# Editing a nanobody against a Shewanella DUF4920 protein

The target is a DUF4920 domain-containing protein from Shewanella sp.

Target sequence: MKFFYGLLVAITMSTCVQAKVYEYGEAVDSSQLVDISRVLERADTYLDKPVTVRGTIISVCEKRGCWMELSSDAKFERLRIKVRDGDMVFPVSAKGSQAIAKGQLHVINLDLSQTKRYLAMLAKRKHEDFEPDSVTEALSIYQLIPTGVKILD

Starting nanobody, numbered sequentially along its chain: QVKLEESGGGSVQAGGSLRLSCAASGHTKVYKIWGWFRQVPGKEREGVARIGRDDGDTWYADSVRDRFTISQDNAKNTVYLQMNSLKLEDTAIYYCTLEYEGGSPSSKRGAVWGQGTQVTVSS

Here is the predicted structure of the unmutated complex.
Amino acid sequence: MKFFYGLLVAITMSTCVQAKVYEYGEAVDSSQLVDISRVLERADTYLDKPVTVRGTIISVCEKRGCWMELSSDAKFERLRIKVRDGDMVFPVSAKGSQAIAKGQLHVINLDLSQTKRYLAMLAKRKHEDFEPDSVTEALSIYQLIPTGVKILD
Amino acid sequence: QVKLEESGGGSVQAGGSLRLSCAASGHTKVYKIWGWFRQVPGKEREGVARIGRDDGDTWYADSVRDRFTISQDNAKNTVYLQMNSLKLEDTAIYYCTLEYEGGSPSSKRGAVWGQGTQVTVSS
């Protein structure tokens, strides 16, 4: 006669409901966060070291997922997270999610002709008229070139 | 060419109020954001308030939130800054700006700046 010891191991798996998490490249440390508005206000200060930012994903490259834009804590500002090598593919479905990105801030100083083309492109996307002769100031564009990205879904 | 002219600066006692105005001339449609910045001599310029020209959405620096109100009259091509409960630390030169959508305030590129108007708060 075999005695079956039914040891009911009640594994209380405290399964935290796991949000879907996308992780790319290096781990990011949320204890080192700097506000996007601070980075953009003091951009020259951040050009010489890695910076970690958080924001809501407001747009993603629909074709290749090779960039995304994060909202700033200050309205009217956004920061593009641009992948140069194409080894990160940001999913379009991540729009609206929080992202944490660590990387190097990069500046692109447009000349006036390039500025007009950039603004014309933005106006075309919005179905707005564009008056290139009204453009008298050249624009700088700031991008973060990431070494690590974490997207919380 | 776009020009900005600030007015309404001056001296006031702490706790008082001032209203700044900034009128734009020229073809301004390409600029999507009115801004107010301020500068204490020897320090960096800092953002104070911004308003979207198309949607009326606003932003305020934490130091002025609930004391300052930005507003616009697009028919007059004018932006306003109502400054209430003024403090000594609000003493600065105030600049209005017109900015492109997606520009960066730190670069000072891609914006039109006024000449500035002095605000002095005394105890």
């Amino acid at each position: 006669m075999k005695f079956f010891y039914g040891l009911l191991v009640a594994i209380t798996m405290s399964t935290c409901v796991q949000a879907k998490v996308y992780e790319y490249g290096e781990a990011v440390d949320s204890s080192q966060l700097v506000d996007i508005s601070r980075v953009l206000e003091r951009a020259d200060t951040y050009l010489d070291k890695p910076v970690t930012v958080r924001g809501t994903i407001i747009s993603v490259c629909e074709k290749r997922g090779c960039w995304m834009e994060l909202s700033s804590d200050a309205k009217f500002e956004r920061l593009r997270i641009k992948v140069r090598d194409g080894d990160m593919v940001f999913p379009v479905s991540a729009k609206g999610s929080q992202a944490i990105a660590k990387g190097q801030l990069h500046v692109i100083n447009l000349d006036l002709s390039q500025t007009k083309r950039y603004l014309a492109m933005l106006a075309k996307r919005k179905h707005e008229d564009f008056e290139p002769d009204s453009v008298t100031e050249a624009l700088s564009i700031y991008q973060l070139i990431p070494t690590g990205v974490k997207i919380l879904d | 060419q776009v020009k900005l002219e600030e007015s309404g600066g001056g001296s006031v006692q702490a706790g008082g109020s001032l209203r700044l105005s900034c009128a734009a001339s020229g073809h301004t449609k390409v600029y999507k954001i009115w801004g107010w910045f301020r500068q204490v001599p020897g320090k960096e310029r800092e953002g104070v308030a911004r308003i979207g020209r198309d949607d009326g959405d606003t932003w305020y620096a934490d130091s002025v939130r609930d004391r300052f109100t930005i507003s616009q009259d697009n028919a007059k091509n004018t932006v306003y800054l109502q400054m209430n409960s003024l403090k000594l630390e609000d003493t600065a030169i105030y600049y209005c700006t017109l900015e492109y959508e997606g520009g960066s305030p730190s670069s000072k590129r891609g914006a039109v700046w006024g000449q500035g108007t002095q605000v002095t708060v005394s105890s």

Every structure here is generated by a model, and every effect on binding is predicted from those structures, not measured.

## The CDR3 serines and CDR2 aspartates

The first mutant has proline in place of Ser104, in CDR3, and ties in predicted binding with the baseline, which is the starting design. Serine hydrogen-bonds to the backbone of target Leu40 and rests against target Tyr142. Proline, which cannot donate a hydrogen bond, finds no lasting contact. The pose shifts, and binder Ser106 loses its hold on target Leu40 and Glu41. The contacts do not explain why these losses are tolerated. The baseline keeps serine.

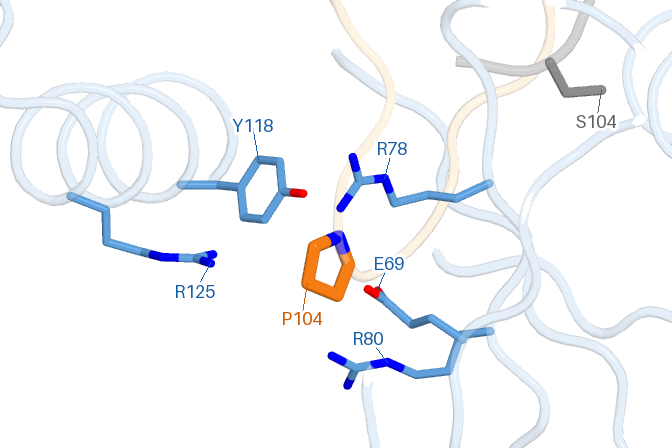
Proline (orange) in place of Ser104 (gray), with the old binder laid onto the new pose and target Glu69, Arg78, Arg80, Tyr118 and Arg125 in blue. Each close-up shows one of several predicted models, with close polar atoms joined by dashes; the text counts only contacts that most of the models share.

With lysine in place of Asp54, in CDR2, the binder likely binds as before. Aspartate sits near another negative charge, target Glu128, and lysine turns that repulsion into a salt bridge. However, binder Ser104 loses its bond to Leu40. The changes may cancel, or the bridge may be worth little because water competes for both charges. Asp54 stays.

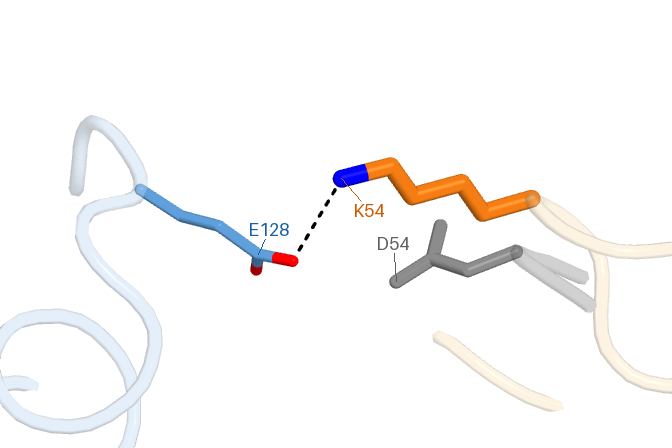
Lysine in place of Asp54, with target Glu128.

Given glutamate in place of Asp57, also in CDR2, predicted binding stays level. Aspartate lies against Phe76 in a target loop, and glutamate, one carbon longer, reaches target Lys75 as well. In CDR1, His27 gains a hydrogen bond to target Glu131 and contact with target Ser134. These additions bring no clear advantage, and the baseline is unchanged.

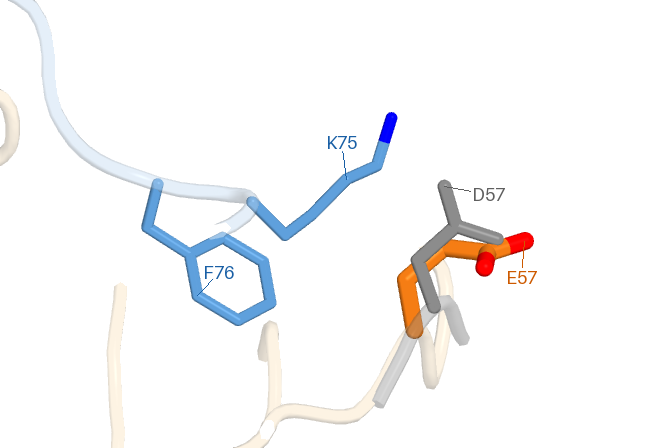
Glutamate in place of Asp57, with target Lys75 and Phe76.

Modelled binding remains comparable with asparagine in place of Ser106, in CDR3. Serine bonds to the backbone of target Leu40 and touches target Glu41, whereas asparagine bonds to the backbone of Glu41. Binder Asp57 picks up target Lys75, but Ser104 loses its Leu40 bond, and binder Glu44 comes near the like-charged target Asp44. In this pose, one polar side chain seems able to stand in for another. Ser106 is retained.

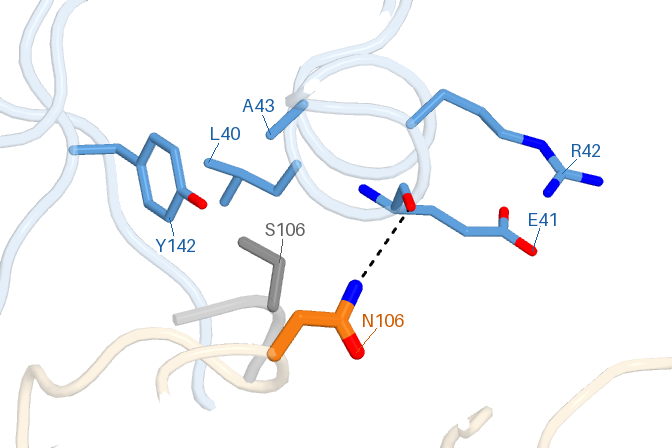
Asparagine in place of Ser106, with target Leu40, Glu41, Arg42, Ala43 and Tyr142.

## CDR1 and the middle of CDR3

Leucine in place of Val30, in CDR1, brings a predicted gain in complex formation. Valine touches only target Ser134, while the longer leucine reaches target Leu119, Phe130 and Val135. Covering these nonpolar side chains and shielding them from water is a plausible source of the gain.

CDR3 also settles differently. Gly102 forms a backbone-to-backbone hydrogen bond with Tyr142, in a target strand, and Pro105 meets target Glu41. Tyr100 gives up its bond to the backbone of target Glu137, and Ser106 leaves Leu40 and Glu41. This rearrangement may contribute too. The Leu30 mutant becomes the baseline.

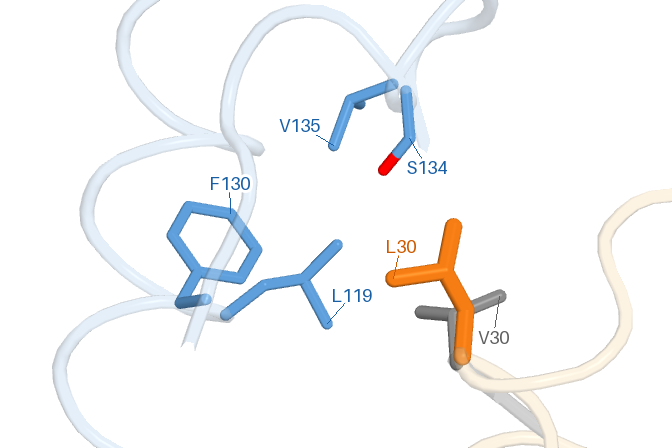
Leucine in place of Val30, with the old binder laid onto the new pose and target Leu119, Phe130, Ser134 and Val135.

If this baseline takes asparagine in place of Ser106, the complex is expected to form much less readily. Serine now lies against target Arg42 and bonds to the backbone of target Ala43, whereas asparagine only grazes Leu40. The pose shifts, and framework residues Phe37 and Gly47 lose target Glu41. New bonds from the binder's first two residues to target Glu131 and Ser134 do not compensate. The same edit is neutral in the starting design, which suggests that serine's new setting is less forgiving. The edit is dropped.

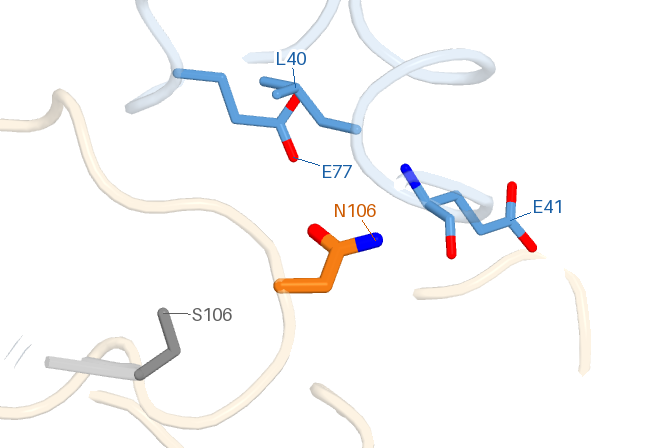
Asparagine in place of Ser106, with the old binder laid onto the new pose and target Leu40, Glu41 and Glu77.

Tyrosine in place of Gly102, in CDR3, gives the baseline a large predicted advantage over the mutant. Glycine's backbone bond to target Tyr142 disappears, and the tyrosine rests on target Arg78 in a different pose. Having no side chain, glycine can approach a strand closely and adopt backbone angles that other residues resist. An aromatic ring probably prevents that fit, and glycine stays.

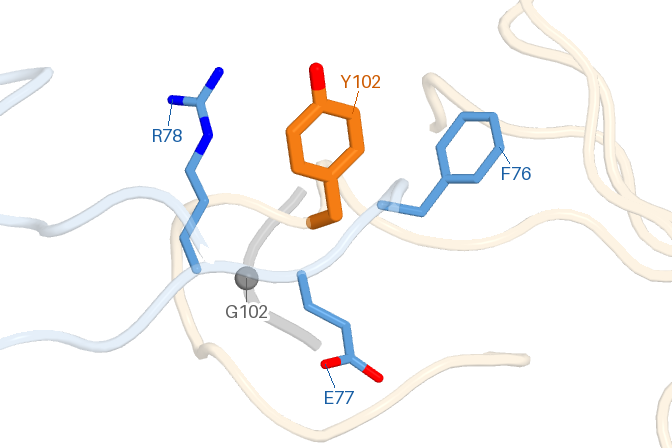
Tyrosine in place of Gly102, with the old binder laid onto the new pose and target Phe76, Glu77 and Arg78.

With threonine in place of Ser107, further along CDR3, the binder likely binds far more loosely. Serine sits against target Tyr142, but threonine only brushes that residue and target Ser140, and binder Gly102 loses its backbone bond. Threonine keeps the hydroxyl and adds just a methyl group, so the loop appears to have little room for branching here. The baseline stands.

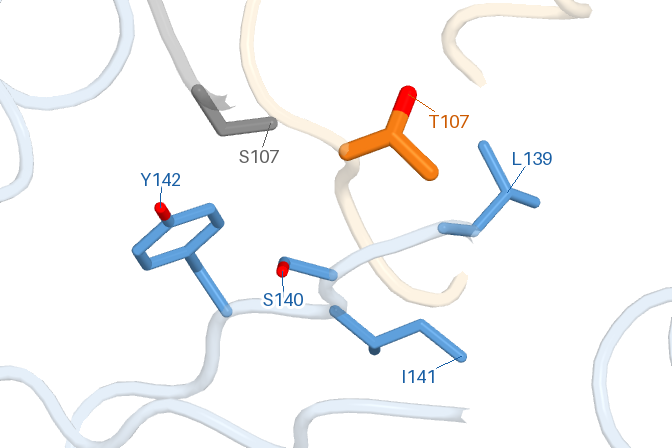
Threonine in place of Ser107, with target Leu139, Ser140, Ile141 and Tyr142 and the old binder laid onto the new pose.

Predicted binding drops sharply with phenylalanine in place of Ser106. Serine's contacts with target Arg42 and Ala43 give way to glancing ones with target Leu40, Glu77, Ser140 and Tyr142. As the pose shifts, binder Gly102 and Ser104 lose hydrogen bonds and Pro105 leaves Glu41, although Asp57 gains a salt bridge to target Lys75. The ring has no hydroxyl to offer and seems to dislodge its neighbors. It is not kept.

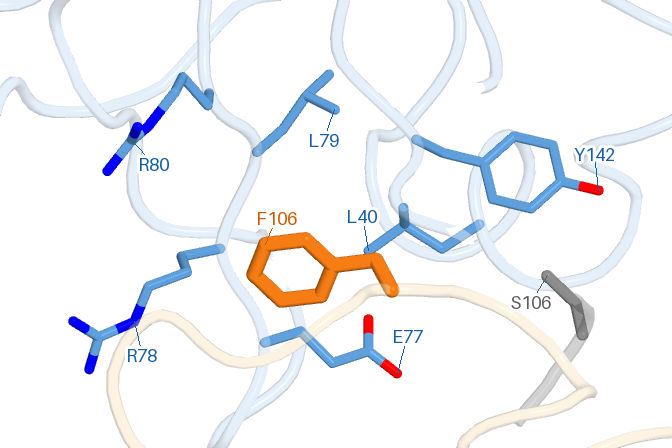
Phenylalanine in place of Ser106, with the old binder laid onto the new pose and target Leu40, Glu77, Arg78, Leu79, Arg80 and Tyr142.

Modelled binding deteriorates greatly with leucine in place of Gly102. The backbone bond to target Tyr142 is lost, and leucine lands on target Phe76 in another pose. An aromatic and an aliphatic side chain thus have the same effect, suggesting that bulk itself is the problem. Gly102 remains.

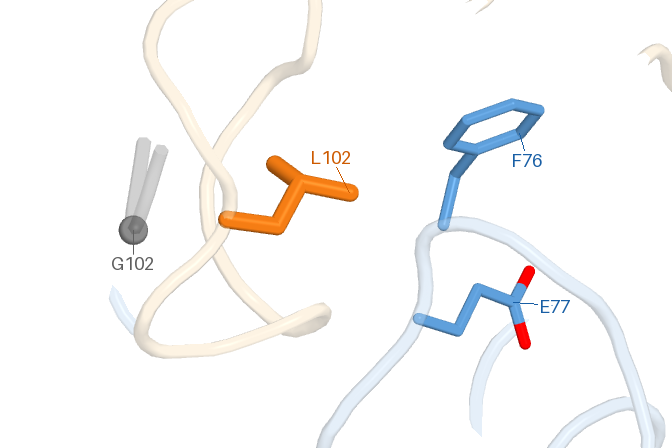
Leucine in place of Gly102, with the old binder laid onto the new pose and target Phe76 and Glu77.

## CDR2 and the span of CDR3

In the Leu30 baseline, glutamate in place of Asp57 yields a computed gain in complex formation. Aspartate touches target Lys75 and bonds to its backbone, while glutamate keeps only the touch. Elsewhere, binder Gln1 gains a hydrogen bond to target Glu137, and His27 meets target Ser134. The local contacts do not explain the gain, which may come from a subtle reseating of the binder. An edit that is neutral with Val30 is therefore favored with Leu30, and the baseline now carries Leu30 and Glu57.

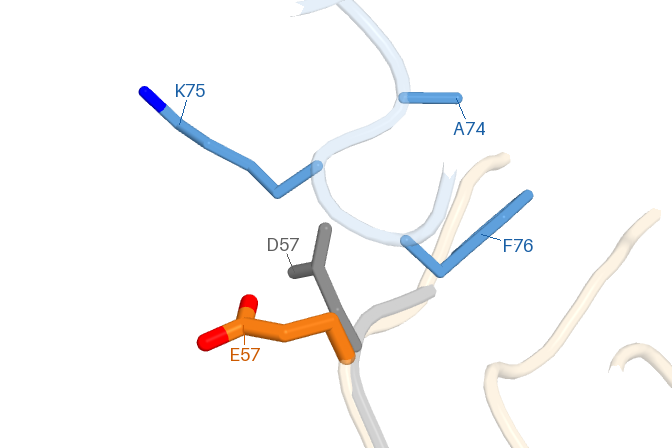
Glutamate in place of Asp57, with target Ala74, Lys75 and Phe76.

If the binder takes lysine in place of Ser106, its complex is predicted to form far less readily. Serine here touches target Arg42 and bonds to the backbones of target Ala43 and Asp44. Lysine merely lies against target Glu41, with no salt bridge. In the shifted pose, binder Leu30 trades Leu119 for Phe130, and Gln1 and Phe37 lose contacts, though Tyr100 and Gly110 gain some. With Leu30 present, polar, aromatic and charged replacements all fare badly, pointing to a need for serine's small size and hydroxyl. Serine stays.

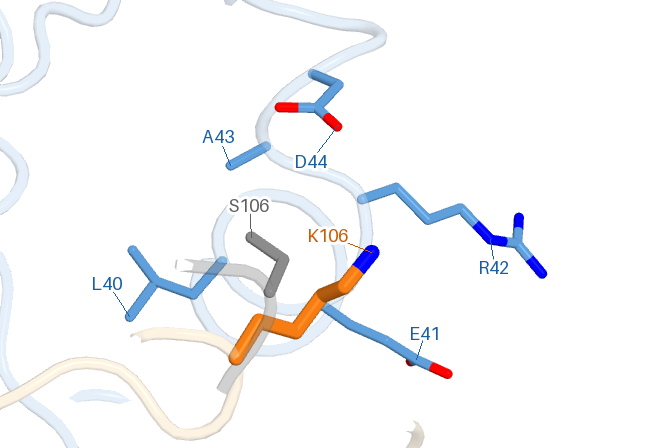
Lysine in place of Ser106, with target Leu40, Glu41, Arg42, Ala43 and Asp44.

Glutamine in place of Arg50, in CDR2, leaves the predicted advantage with the baseline by a wide margin. Arginine lies against target Phe76 and forms a salt bridge with target Glu77. Neutral glutamine still touches Phe76 but cannot make the bridge, and the binder adopts a different pose. The charge pair probably helps orient the nanobody on this loop, and Arg50 is retained.

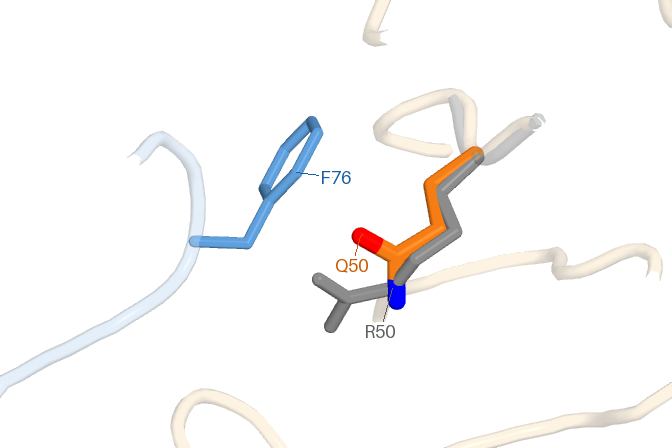
Glutamine in place of Arg50, with the old binder laid onto the new pose and target Phe76.

With glutamate in place of Tyr100, in CDR3, the binder likely binds much more loosely. Tyrosine covers target Leu139 and Ser140 and bonds to the backbone of Ser140. Glutamate instead ends up against target Leu119, in a different pose. A carboxylate is costly to bury beside nonpolar residues and lacks the ring's broad face, which may explain the loss. The baseline keeps tyrosine.

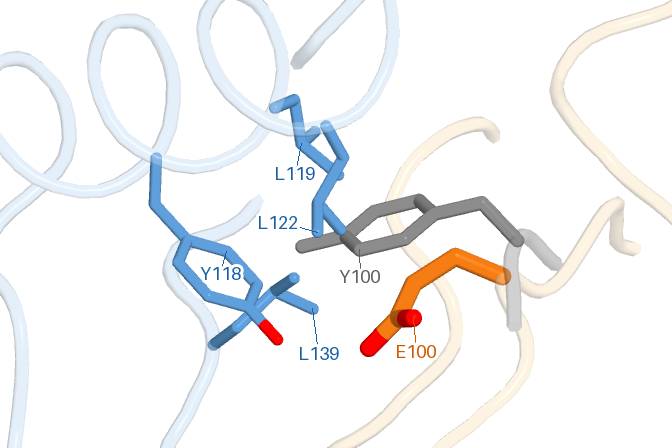
Glutamate in place of Tyr100, with the old binder laid onto the new pose and target Tyr118, Leu119, Leu122 and Leu139.

Given aspartate in place of Ser104, predicted binding drops steeply. Serine now bonds to the backbones of target Leu40 and Ala43 and rests on Tyr142, while aspartate scarcely reaches target Ser140. The pose shifts, and binder Gln1, His27 and Phe37 lose contacts, although Leu30 and Tyr100 each gain one. Aspartate's charge may sit poorly near backbone carbonyls. Proline's tie in the starting design cautions that serine's importance may depend on the pose. The edit is dropped.

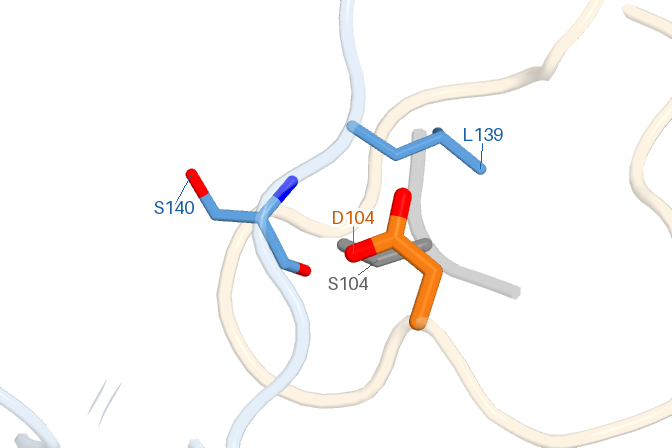
Aspartate in place of Ser104, with the old binder laid onto the new pose and target Leu139 and Ser140.

Computed binding remains comparable with isoleucine in place of Glu57. Glutamate touches target Lys75, and isoleucine touches both Lys75 and Phe76. Since a nonpolar residue does about as well, glutamate's advantage over aspartate is unlikely to rest on charge. The baseline keeps Glu57.

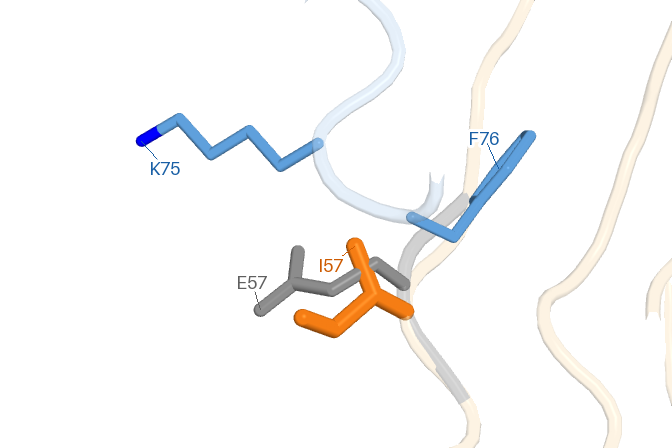
Isoleucine in place of Glu57, with target Lys75 and Phe76.

Histidine in place of Arg109, in CDR3, causes a large predicted loss in complex formation. Arginine stretches along target Asn109, Ala138 and Leu139, bonding to the backbones of target Leu110, Ala138 and Leu139. Histidine only skims Leu139, and the pose is different. Shorter and mostly uncharged, it probably cannot match arginine's reach or its several hydrogen-bond donors. Arg109 stays.

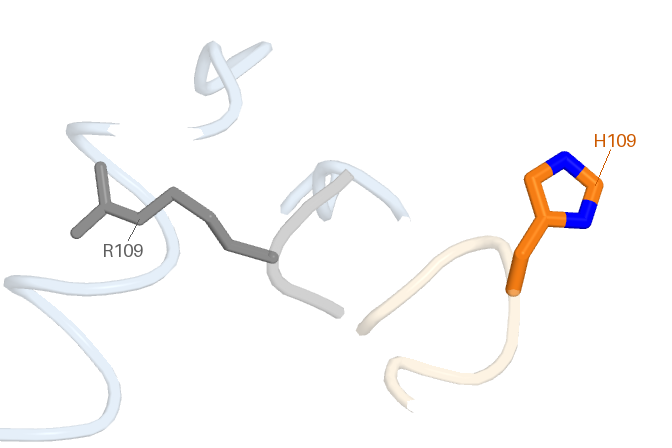
Histidine in place of Arg109, with the old binder laid onto the new pose and no target residue near enough to draw.

## The whole interface

The best design has leucine in place of Val30 and glutamate in place of Asp57. It is predicted to bind far better than the starting nanobody, and its interface is modelled with confidence.

Final sequence: QVKLEESGGGSVQAGGSLRLSCAASGHTKLYKIWGWFRQVPGKEREGVARIGRDDGETWYADSVRDRFTISQDNAKNTVYLQMNSLKLEDTAIYYCTLEYEGGSPSSKRGAVWGQGTQVTVSS

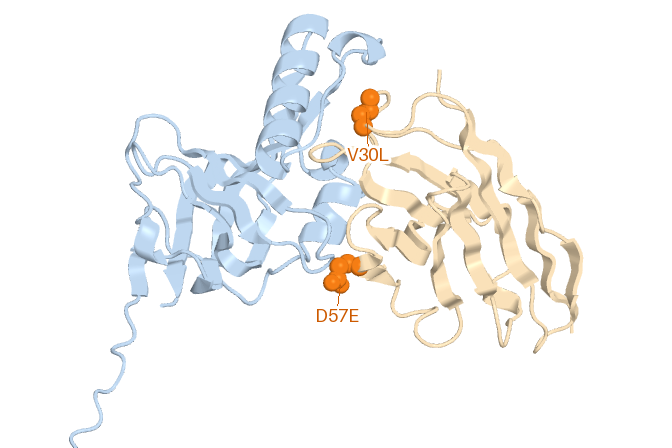
The final complex, with the target pale blue, the binder pale orange and the changed side chains, Leu30 and Glu57, as orange spheres.

The predictions favor a nonpolar side chain at binder position 30 that is long enough to reach target Leu119. In CDR3, they favor Tyr100 over target Leu139 and Ser140, and a long hydrogen-bond donor, Arg109, against the nearby target backbone. Between these, small residues seem to fit best: Gly102 and Ser107 at target Tyr142, and Ser104 and Ser106 bonding to the target backbone between Leu40 and Asp44.

In CDR2, they favor a positive Arg50 opposite target Glu77. Position 57, beside target Lys75, accepts glutamate or isoleucine, while reversing the charge at position 54 shows no benefit in the starting design.

The edits to avoid, once Leu30 is present, are those that add bulk to the glycine and serines of this CDR3 stretch, put an acid at 100 or 104, or remove either arginine. Because the same edit can fare differently as the binder changes, each result applies most safely to the baseline on which it is modelled.